The target is a cyclic-phosphate processing Receiver domain-containing protein from unclassified Deltaproteobacteria, and the starting design is a 92-residue minibinder that lays one strand alongside a strand of the target.

Target sequence: MLSQLDAMPGGCVFDDFNSQEEQPSILALEDEDYRIGVFEEMFAPHTVVATDFVPEFLKLAERGSWRLILMDHDLSTEADAITGVDASIYLADPEGAAFAASSHTPIVVHSLNLPAAGEMLKCLWTWEGPLIRVPFHRLPEYGSWLMSLIG

Starting design: RRFSDKNVEAKIIRRPGSKELIIRVSQLDVSDDGDEAILQVNLFFPEDADGETIKSALTDKTGVYFSPNLDFAEARTAAEKIAAKAILAALA

The two are predicted to dock like this:
Amino acid sequence: MLSQLDAMPGGCVFDDFNSQEEQPSILALEDEDYRIGVFEEMFAPHTVVATDFVPEFLKLAERGSWRLILMDHDLSTEADAITGVDASIYLADPEGAAFAASSHTPIVVHSLNLPAAGEMLKCLWTWEGPLIRVPFHRLPEYGSWLMSLIG
Amino acid sequence: RRFSDKNVEAKIIRRPGSKELIIRVSQLDVSDDGDEAILQVNLFFPEDADGETIKSALTDKTGVYFSPNLDFAEARTAAEKIAAKAILAALA
Repeated sequence: MLSQLDAMPGGCVFDDFNSQEEQPSILALEDEDYRIGVFEEMFAPHTVVATDFVPEFLKLAERGSWRLILMDHDLSTEADAITGVDASIYLADPEGAAFAASSHTPIVVHSLNLPAAGEMLKCLWTWEGPLIRVPFHRLPEYGSWLMSLIG
Repeated sequence: RRFSDKNVEAKIIRRPGSKELIIRVSQLDVSDDGDEAILQVNLFFPEDADGETIKSALTDKTGVYFSPNLDFAEARTAAEKIAAKAILAALA
């Protein structure tokens, strides 16, 4: 049983808060392992938490404390599967818990599905943080800039 | 309404049923192959915000959000021009 929310006793040495253990800082809505690997390398030493399941993604967004949210559109091979547009609609709901916790966090929409990426940005019209749309193959061009954005 | 200069665009948005003023600033970065990257920032203001407050907010934020392929000073200048036009149009 892990009690990670209870920071280790804060003695004078600060051993439990010396940045050896950090909360995950990047949340990804993504189903492809190789893309997740690219995120992990690009944003090291930030920890990436990824899921391809929109309800789980939204629940994670409700926890807050994310420095960056990365979103794809196509998450399943099934024709009527829930997509990044659906996630965007729920994130953008000003009455929702995910919005309340995360609405200032930068979002990168990296889908190669251009019409869908555009629709995701439209759905996020309420979002209070920066919205960045960068096709996945161009993400490396923005790596340093995104790192400076997220701190 | 839309206002543009170079690869920077500003748009005035009002939420249905809200008196809040939103100014959306978008920056476009197009590769040699035509692939677009877009940075978009919404700035939210009360309906009675004056032009100086809006201009200051837009000036302070626009240089942070521009693509790595454009000089920050140039991006800030373009955003300031567009914001001034958008503010005057919204408050007229």

Residues numbered above 100 here belong to the target, and all others to the binder. On the binder's fourth strand, Ile38 and Gln40 pair backbone to backbone with target Arg133 and Leu131. At one end of this pairing, binder Asp29 forms a salt bridge with Arg138, and Asp35 hydrogen-bonds to His137. At the other, Arg15, Asn42 and Phe44 meet the target loop around Trp125. The binder loop from Tyr65 to Pro68 rests against Pro130, Tyr142, Trp145 and Leu149.

All structures and effects described here are computed predictions, not measurements. Each mutant is made from and compared with the template, the best design so far.

## Mutant 1: positions 42 and 66

What do Asn42→Val and Phe66→Tyr do together?

They are predicted to diminish binding greatly, so the starting design remains the template. Asn42 hydrogen-bonds to the backbone of target Trp125, which a valine side chain cannot do, while Phe66 bonds to Trp145 through its backbone. The mutant cannot be placed reliably on the target, so blaming valine is only an inference.

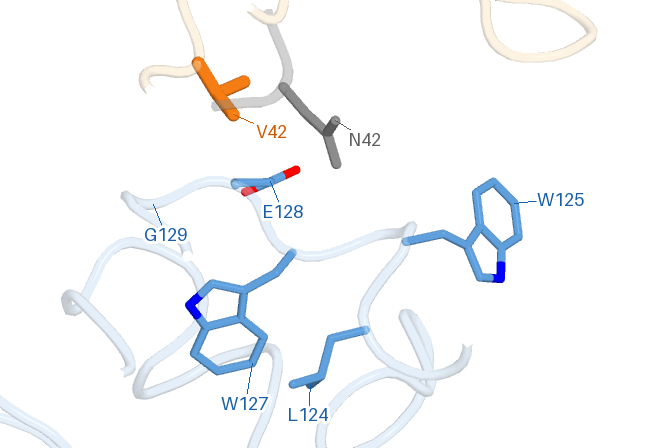
Asn42→Val near target Leu124, Trp125 and Trp127, with the old side chain gray, the new one orange and target residues blue. Here and below, any dashes link polar atoms that lie close in one sampled model; the description keeps to bonds found in a majority of the models.

## Mutant 2: position 39

How does Leu39→Thr affect the design?

Predicted binding is essentially unchanged, and the substitution is not kept. Leucine lies against target Ile132 and Trp145, while the smaller threonine retains only Trp145. A new salt bridge between binder Glu36 and target Arg133 may offset the loss.

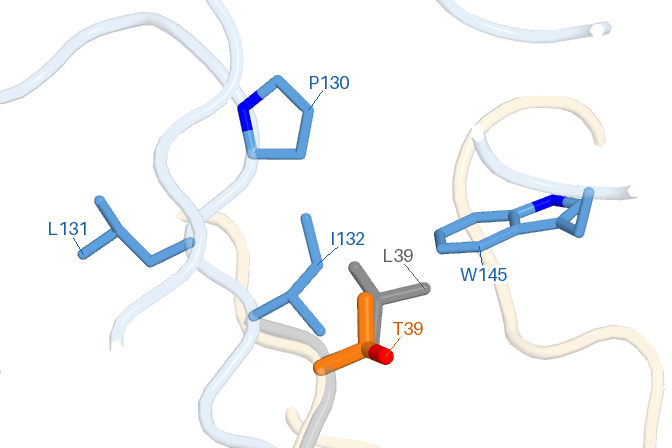
Leu39→Thr beside target Ile132 and Trp145.

## Mutant 3: positions 15, 38 and 39

What follows from combining Arg15→Lys, Ile38→Leu and Leu39→Pro?

The mutant is predicted to bind far more weakly and is dropped. In the template, Arg15 leans on target Trp125, Ile38 pairs with Arg133, and Leu39 touches Ile132 and Trp145. No dependable arrangement emerges for the mutant. Proline lacks a backbone NH and may distort the pairing strand, though its effect is not isolated.

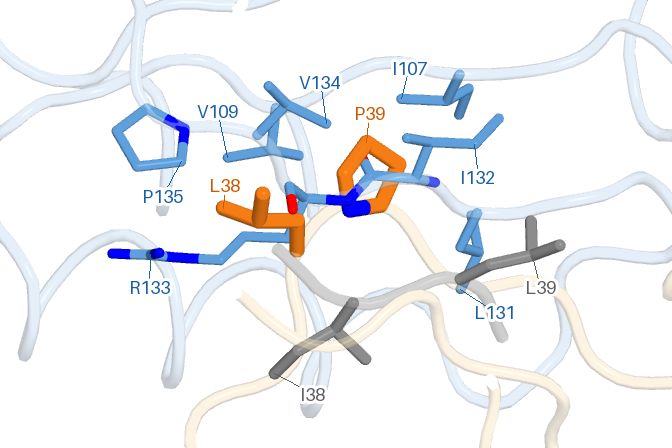
Leu39→Pro and Ile38→Leu, overlaid on the template's pose, near target Ile132 and Arg133.

## Mutant 4: positions 30, 35 and 44

How does the design fare with Val30→Ala, Asp35→Leu and Phe44→Trp?

This set is predicted to diminish binding sharply, and the template stands. Originally, Val30 grazes target Arg138, Asp35 bonds to His137, and Phe44 rests on Trp127 and Glu128. A lost hydrogen bond or added bulk could matter, but the mutant's placement is too uncertain to tell.

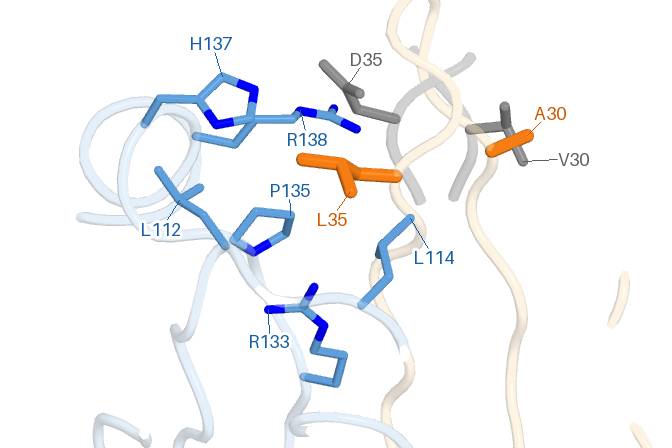
Asp35→Leu and Val30→Ala near target His137 and Arg138.

## Mutant 5: position 11

What does the charge reversal Lys11→Glu do?

It is predicted to boost binding, and this mutant becomes the template. Neither side chain touches the target steadily, so direct contacts do not explain the gain. Elsewhere, binder Ile22 now meets Trp125, while Arg24 and Asn42 hydrogen-bond to the backbones of Leu121 and Leu124, respectively. The altered charge may help indirectly by settling this side of the binder.

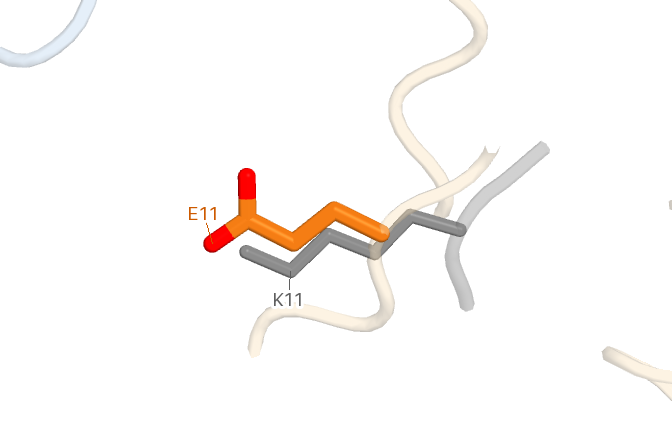
Lys11→Glu, with no target residue close enough to be drawn.

## Mutant 6: positions 15 and 40

What happens with Arg15→Val and Gln40→Trp?

The mutant is predicted to bind more weakly and is set aside. Valine still touches target Trp125, and tryptophan keeps the backbone pairing while adding contact with Leu121 and Leu131. However, the recently gained hydrogen bonds from binder Arg24 and Asn42 disappear. The large ring may disturb its neighbours, although either substitution could be responsible.

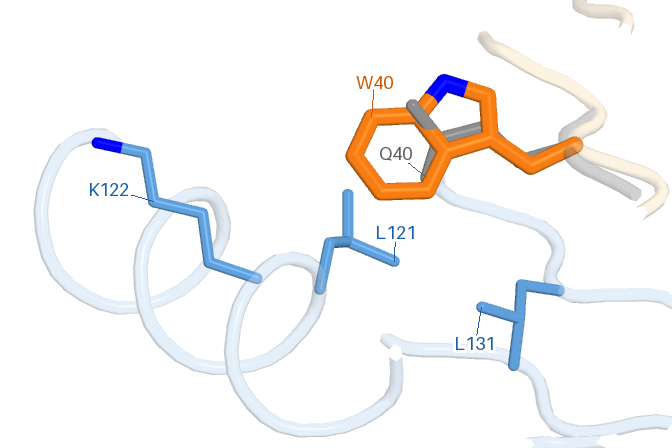
Gln40→Trp among target Leu121, Lys122 and Leu131.

## Mutant 7: positions 22 and 31

How do Ile22→Tyr and Ser31→Glu change the picture?

Together they are predicted to diminish binding severely, and neither is kept. Glu31 turns serine's simple contact with target Arg138 into a salt bridge, but binder Asp29 loses its own bridge and backbone bond to that arginine. Tyr22 gives up isoleucine's contact with Trp125, and the binder shifts. The two acids may be competing for one partner.

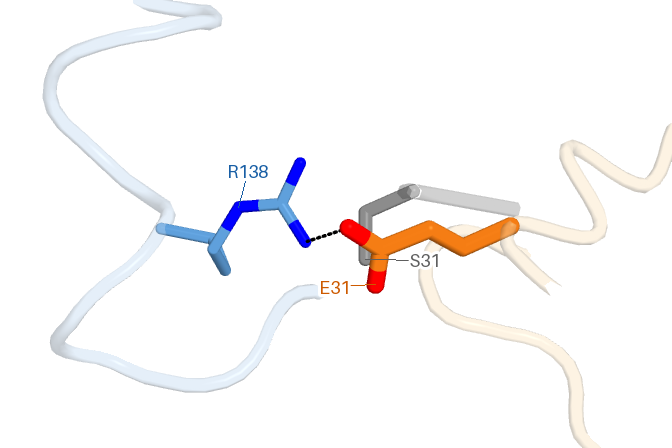
Ser31→Glu next to target Arg138.

## Mutant 8: position 35

What is the effect of Asp35→Asn, which swaps an acid for an amide?

It is predicted to diminish binding, so aspartate stays. The backbone bond to target Arg138 survives, but the hydrogen bond to His137 goes, as do the contacts gained in mutant 5. Since the side chains are similar in size, the charged carboxylate is probably the better partner for histidine.

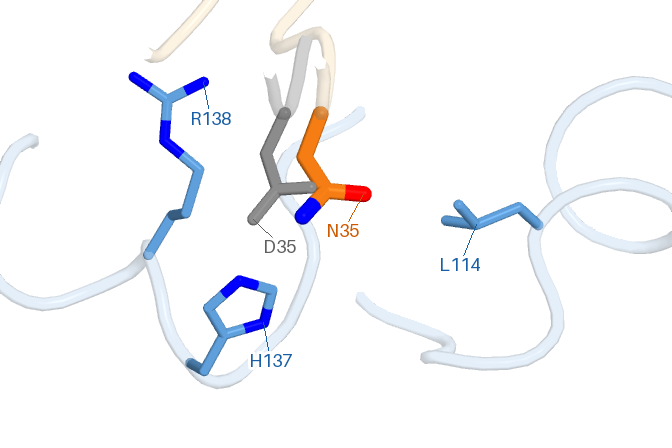
Asp35→Asn near target Leu114, His137 and Arg138.

## Mutant 9: position 35

What about Asp35→Glu, which lengthens the acid?

Predicted binding holds about level, and the template is unchanged. Glutamate preserves the bonds to target His137 and Arg138 and also lies against the histidine, while binder Ser31 loses touch with Arg138. The site appears to accept either length of acid.

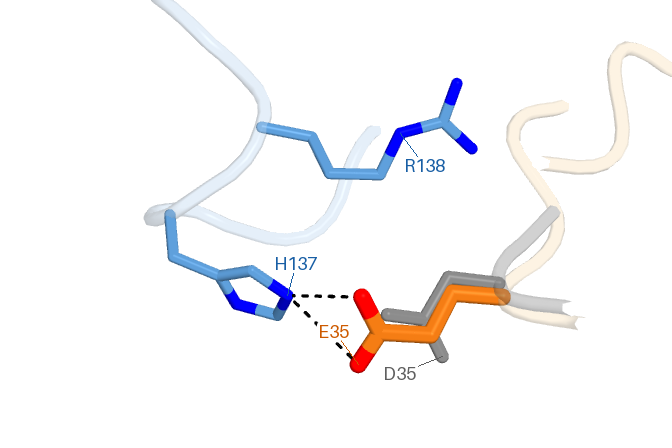
Asp35→Glu beside target His137 and Arg138.

## Mutant 10: positions 15 and 35

How does a mutant carrying Arg15→Phe and Asp35→Leu compare?

It is predicted to bind more weakly and is not adopted. Phenylalanine takes over arginine's contact with target Trp125. Leucine sits against His137 but cannot hydrogen-bond to it as aspartate does. That loss is a plausible cause, given mutant 8, though Phe15 may contribute.

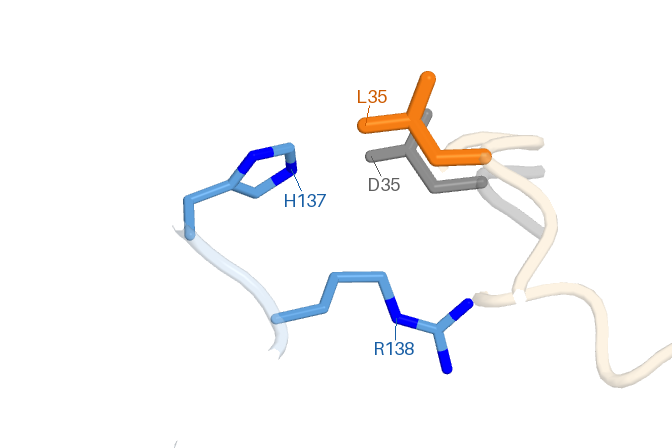
Asp35→Leu beside target His137 and Arg138.

## Mutant 11: position 29

What comes of lengthening another acid, with Asp29→Glu?

This substitution is predicted to diminish binding, and Asp29 remains. Glutamate keeps the salt bridge to target Arg138 and the hydrogen bond to Tyr142, and even escapes the like charge of Glu141. Yet the backbone bond to Arg138 is lost, and binder Asn42 no longer rests on Trp125. The shorter acid may let side chain and backbone engage the arginine together.

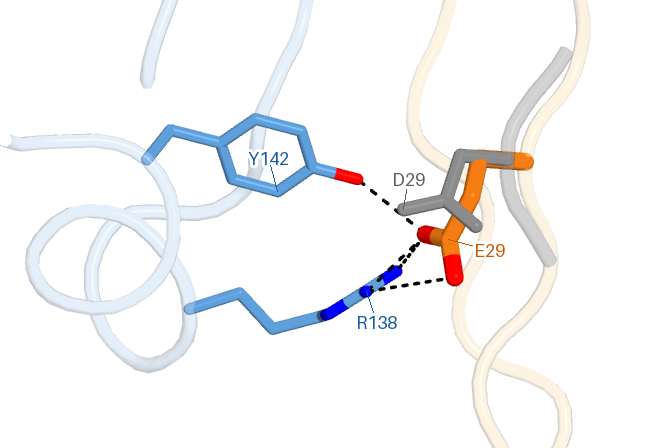
Asp29→Glu with target Arg138 and Tyr142.

## Mutant 12: positions 31, 35 and 67

What results from Ser31→Asn, Asp35→Glu and Ser67→Leu?

The mutant is predicted to bind more tightly and becomes the template. Asn31 touches target Arg138 as serine does, and Glu35 again adds contact with His137. Where Ser67 only brushes Tyr142, leucine nestles against both Tyr142 and Trp145. Covering these aromatic rings is a likely source of the gain, since Asp35→Glu alone is neutral, but Leu67 is not tested separately.

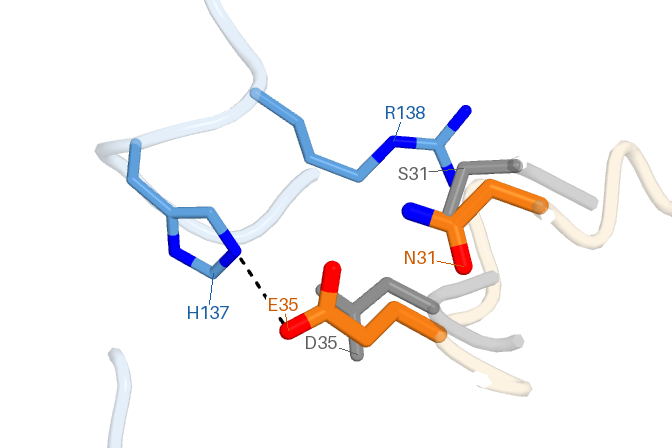
Asp35→Glu and Ser31→Asn near target His137 and Arg138.

## Mutant 13: positions 15 and 37

How does the template respond to Arg15→Thr and Ala37→Trp?

The pair is predicted to diminish binding greatly and is discarded. Threonine loses arginine's hold on target Trp125. Tryptophan adds Val134 to alanine's contact with Tyr142, but binder Asp29 and Glu35 both lose their backbone bonds to Arg138. The bulky ring may wedge the surfaces apart, though the loss at Trp125 could also count.

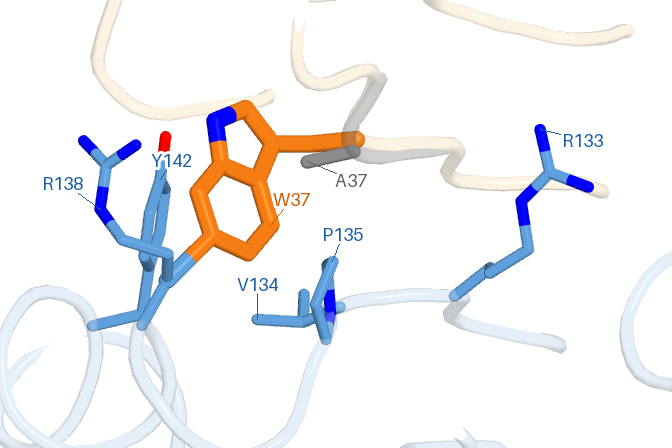
Ala37→Trp among target Val134, Arg138 and Tyr142.

## Mutant 14: position 35

What does Glu35→Gln do on its own?

The mutant is predicted to bind more weakly, so glutamate is retained. Glutamine keeps the backbone bond to target Arg138 but neither bonds to nor lies against His137, and binder Arg24 releases Leu121. This echoes Asp35→Asn: at either length, the charge seems to matter.

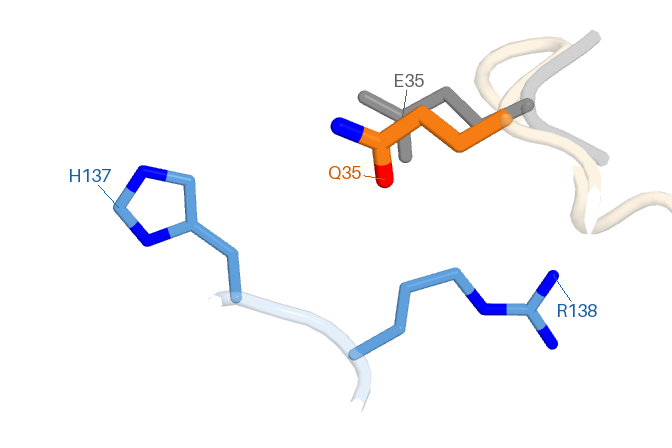
Glu35→Gln beside target His137 and Arg138.

## Mutant 15: positions 35, 67 and 69

Where do Glu35→Asp, Leu67→Ser and Asn69→Gly lead?

They are predicted to diminish binding steeply, and the template holds. Aspartate still bonds to target His137, with less surface contact. Serine only skims Trp145 where leucine covers it and Tyr142, and glycine loses asparagine's faint contact with Glu141 and Tyr142. Because the two acids perform alike in mutant 9, the loop substitutions are the likelier cause.

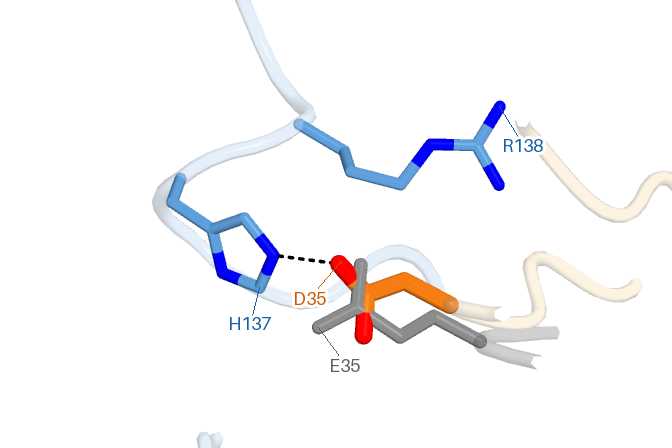
Glu35→Asp beside target His137 and Arg138.

## Mutant 16: positions 35 and 67

What is the outcome of Glu35→Leu with Leu67→Met?

This mutant is predicted to bind more weakly and is left behind. Leu35 touches target His137 without glutamate's hydrogen bond. Methionine hardly reaches Trp145 and loses Tyr142, while the backbone bond from binder Phe66 to Trp145 breaks. Both sites lose contacts, so either could account for the result.

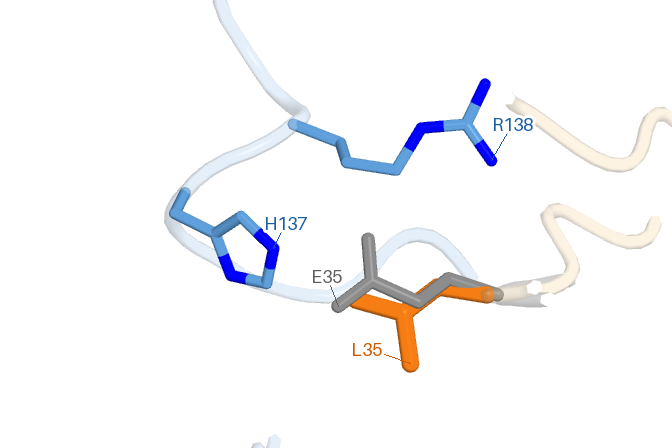
Glu35→Leu beside target His137 and Arg138.

## Mutant 17: positions 31 and 65

How do Asn31→Thr and Tyr65→Gln play out?

With both in place, the design is predicted to bind much more weakly, and neither carries forward. Threonine maintains the contact with target Arg138. Tyrosine spans Pro130 and Leu149, whereas glutamine scarcely reaches Leu149, and binder Glu35 and Asn42 also lose some contact. Removing a ring from this nonpolar patch is the more probable explanation.

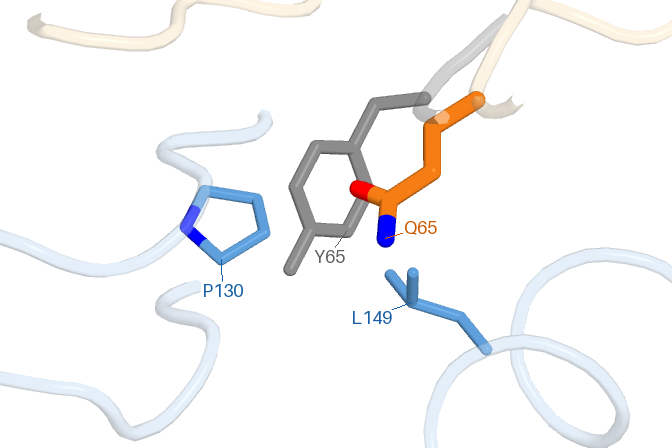
Tyr65→Gln near target Pro130 and Leu149.

## Mutant 18: positions 40 and 59

What happens with Gln40→Phe and Thr59→Val?

They are predicted to boost binding, and both enter the template. Phenylalanine preserves glutamine's backbone pairing and adds nonpolar contact with target Leu121 and Leu131. Unlike in mutant 6, binder Arg24 and Asn42 keep their hydrogen bonds, although Ile38 and Asn42 lose some surface contact. The smaller ring may fit better than tryptophan. Position 59 has no lasting target contact before or after, but valine could help indirectly.

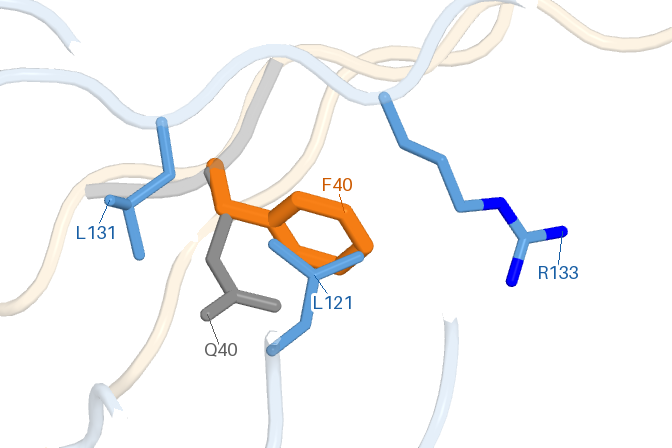
Gln40→Phe among target Leu121, Leu131 and Arg133.

## The resulting design

Mutant 18 is the best overall and is predicted to bind far more tightly than the starting design, with a confidently modelled interface. It carries Lys11→Glu, Ser31→Asn, Asp35→Glu, Gln40→Phe, Thr59→Val and Ser67→Leu.

Final sequence: RRFSDKNVEAEIIRRPGSKELIIRVSQLDVNDDGEEAILFVNLFFPEDADGETIKSALVDKTGVYFLPNLDFAEARTAAEKIAAKAILAALA

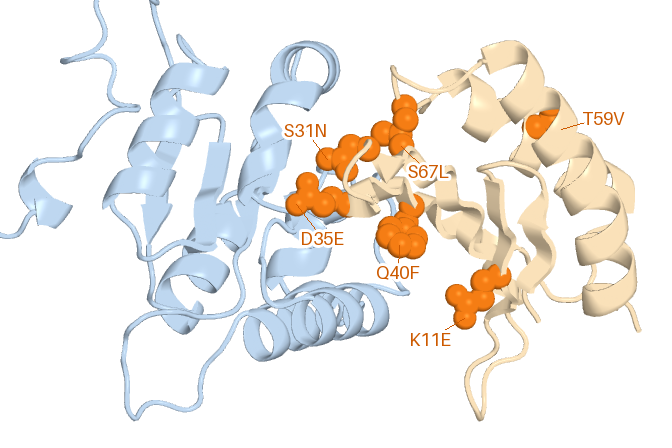
The final complex, with the target pale blue, the binder pale orange and side chains that differ from the start as orange spheres.

## What this target wants

The predictions favor a binder strand paired with target Leu131 and Arg133 and secured at both ends. At the polar end, they prefer aspartate at binder position 29 for Arg138 and Tyr142, and either acid at 35 for His137. Single substitutions support both preferences. At the other end, better designs keep Arg24 and Asn42 bonded to the target backbone, with Arg15 and Ile22 against Trp125. Glu11 is also favored, apparently indirectly.

Nonpolar patches appear to suit phenylalanine at 40 for Leu121 and Leu131, tyrosine at 65 for Pro130 and Leu149, and leucine at 67 for Tyr142 and Trp145, though this evidence comes from combined substitutions.

The predictions argue against amides at 35 and glutamate at 29. With less certainty, they also disfavor leucine at 35, proline in the pairing strand, tryptophan at 37 or 40, and a competing acid at 31. An added contact tends not to pay when it costs the binder its existing hydrogen bonds.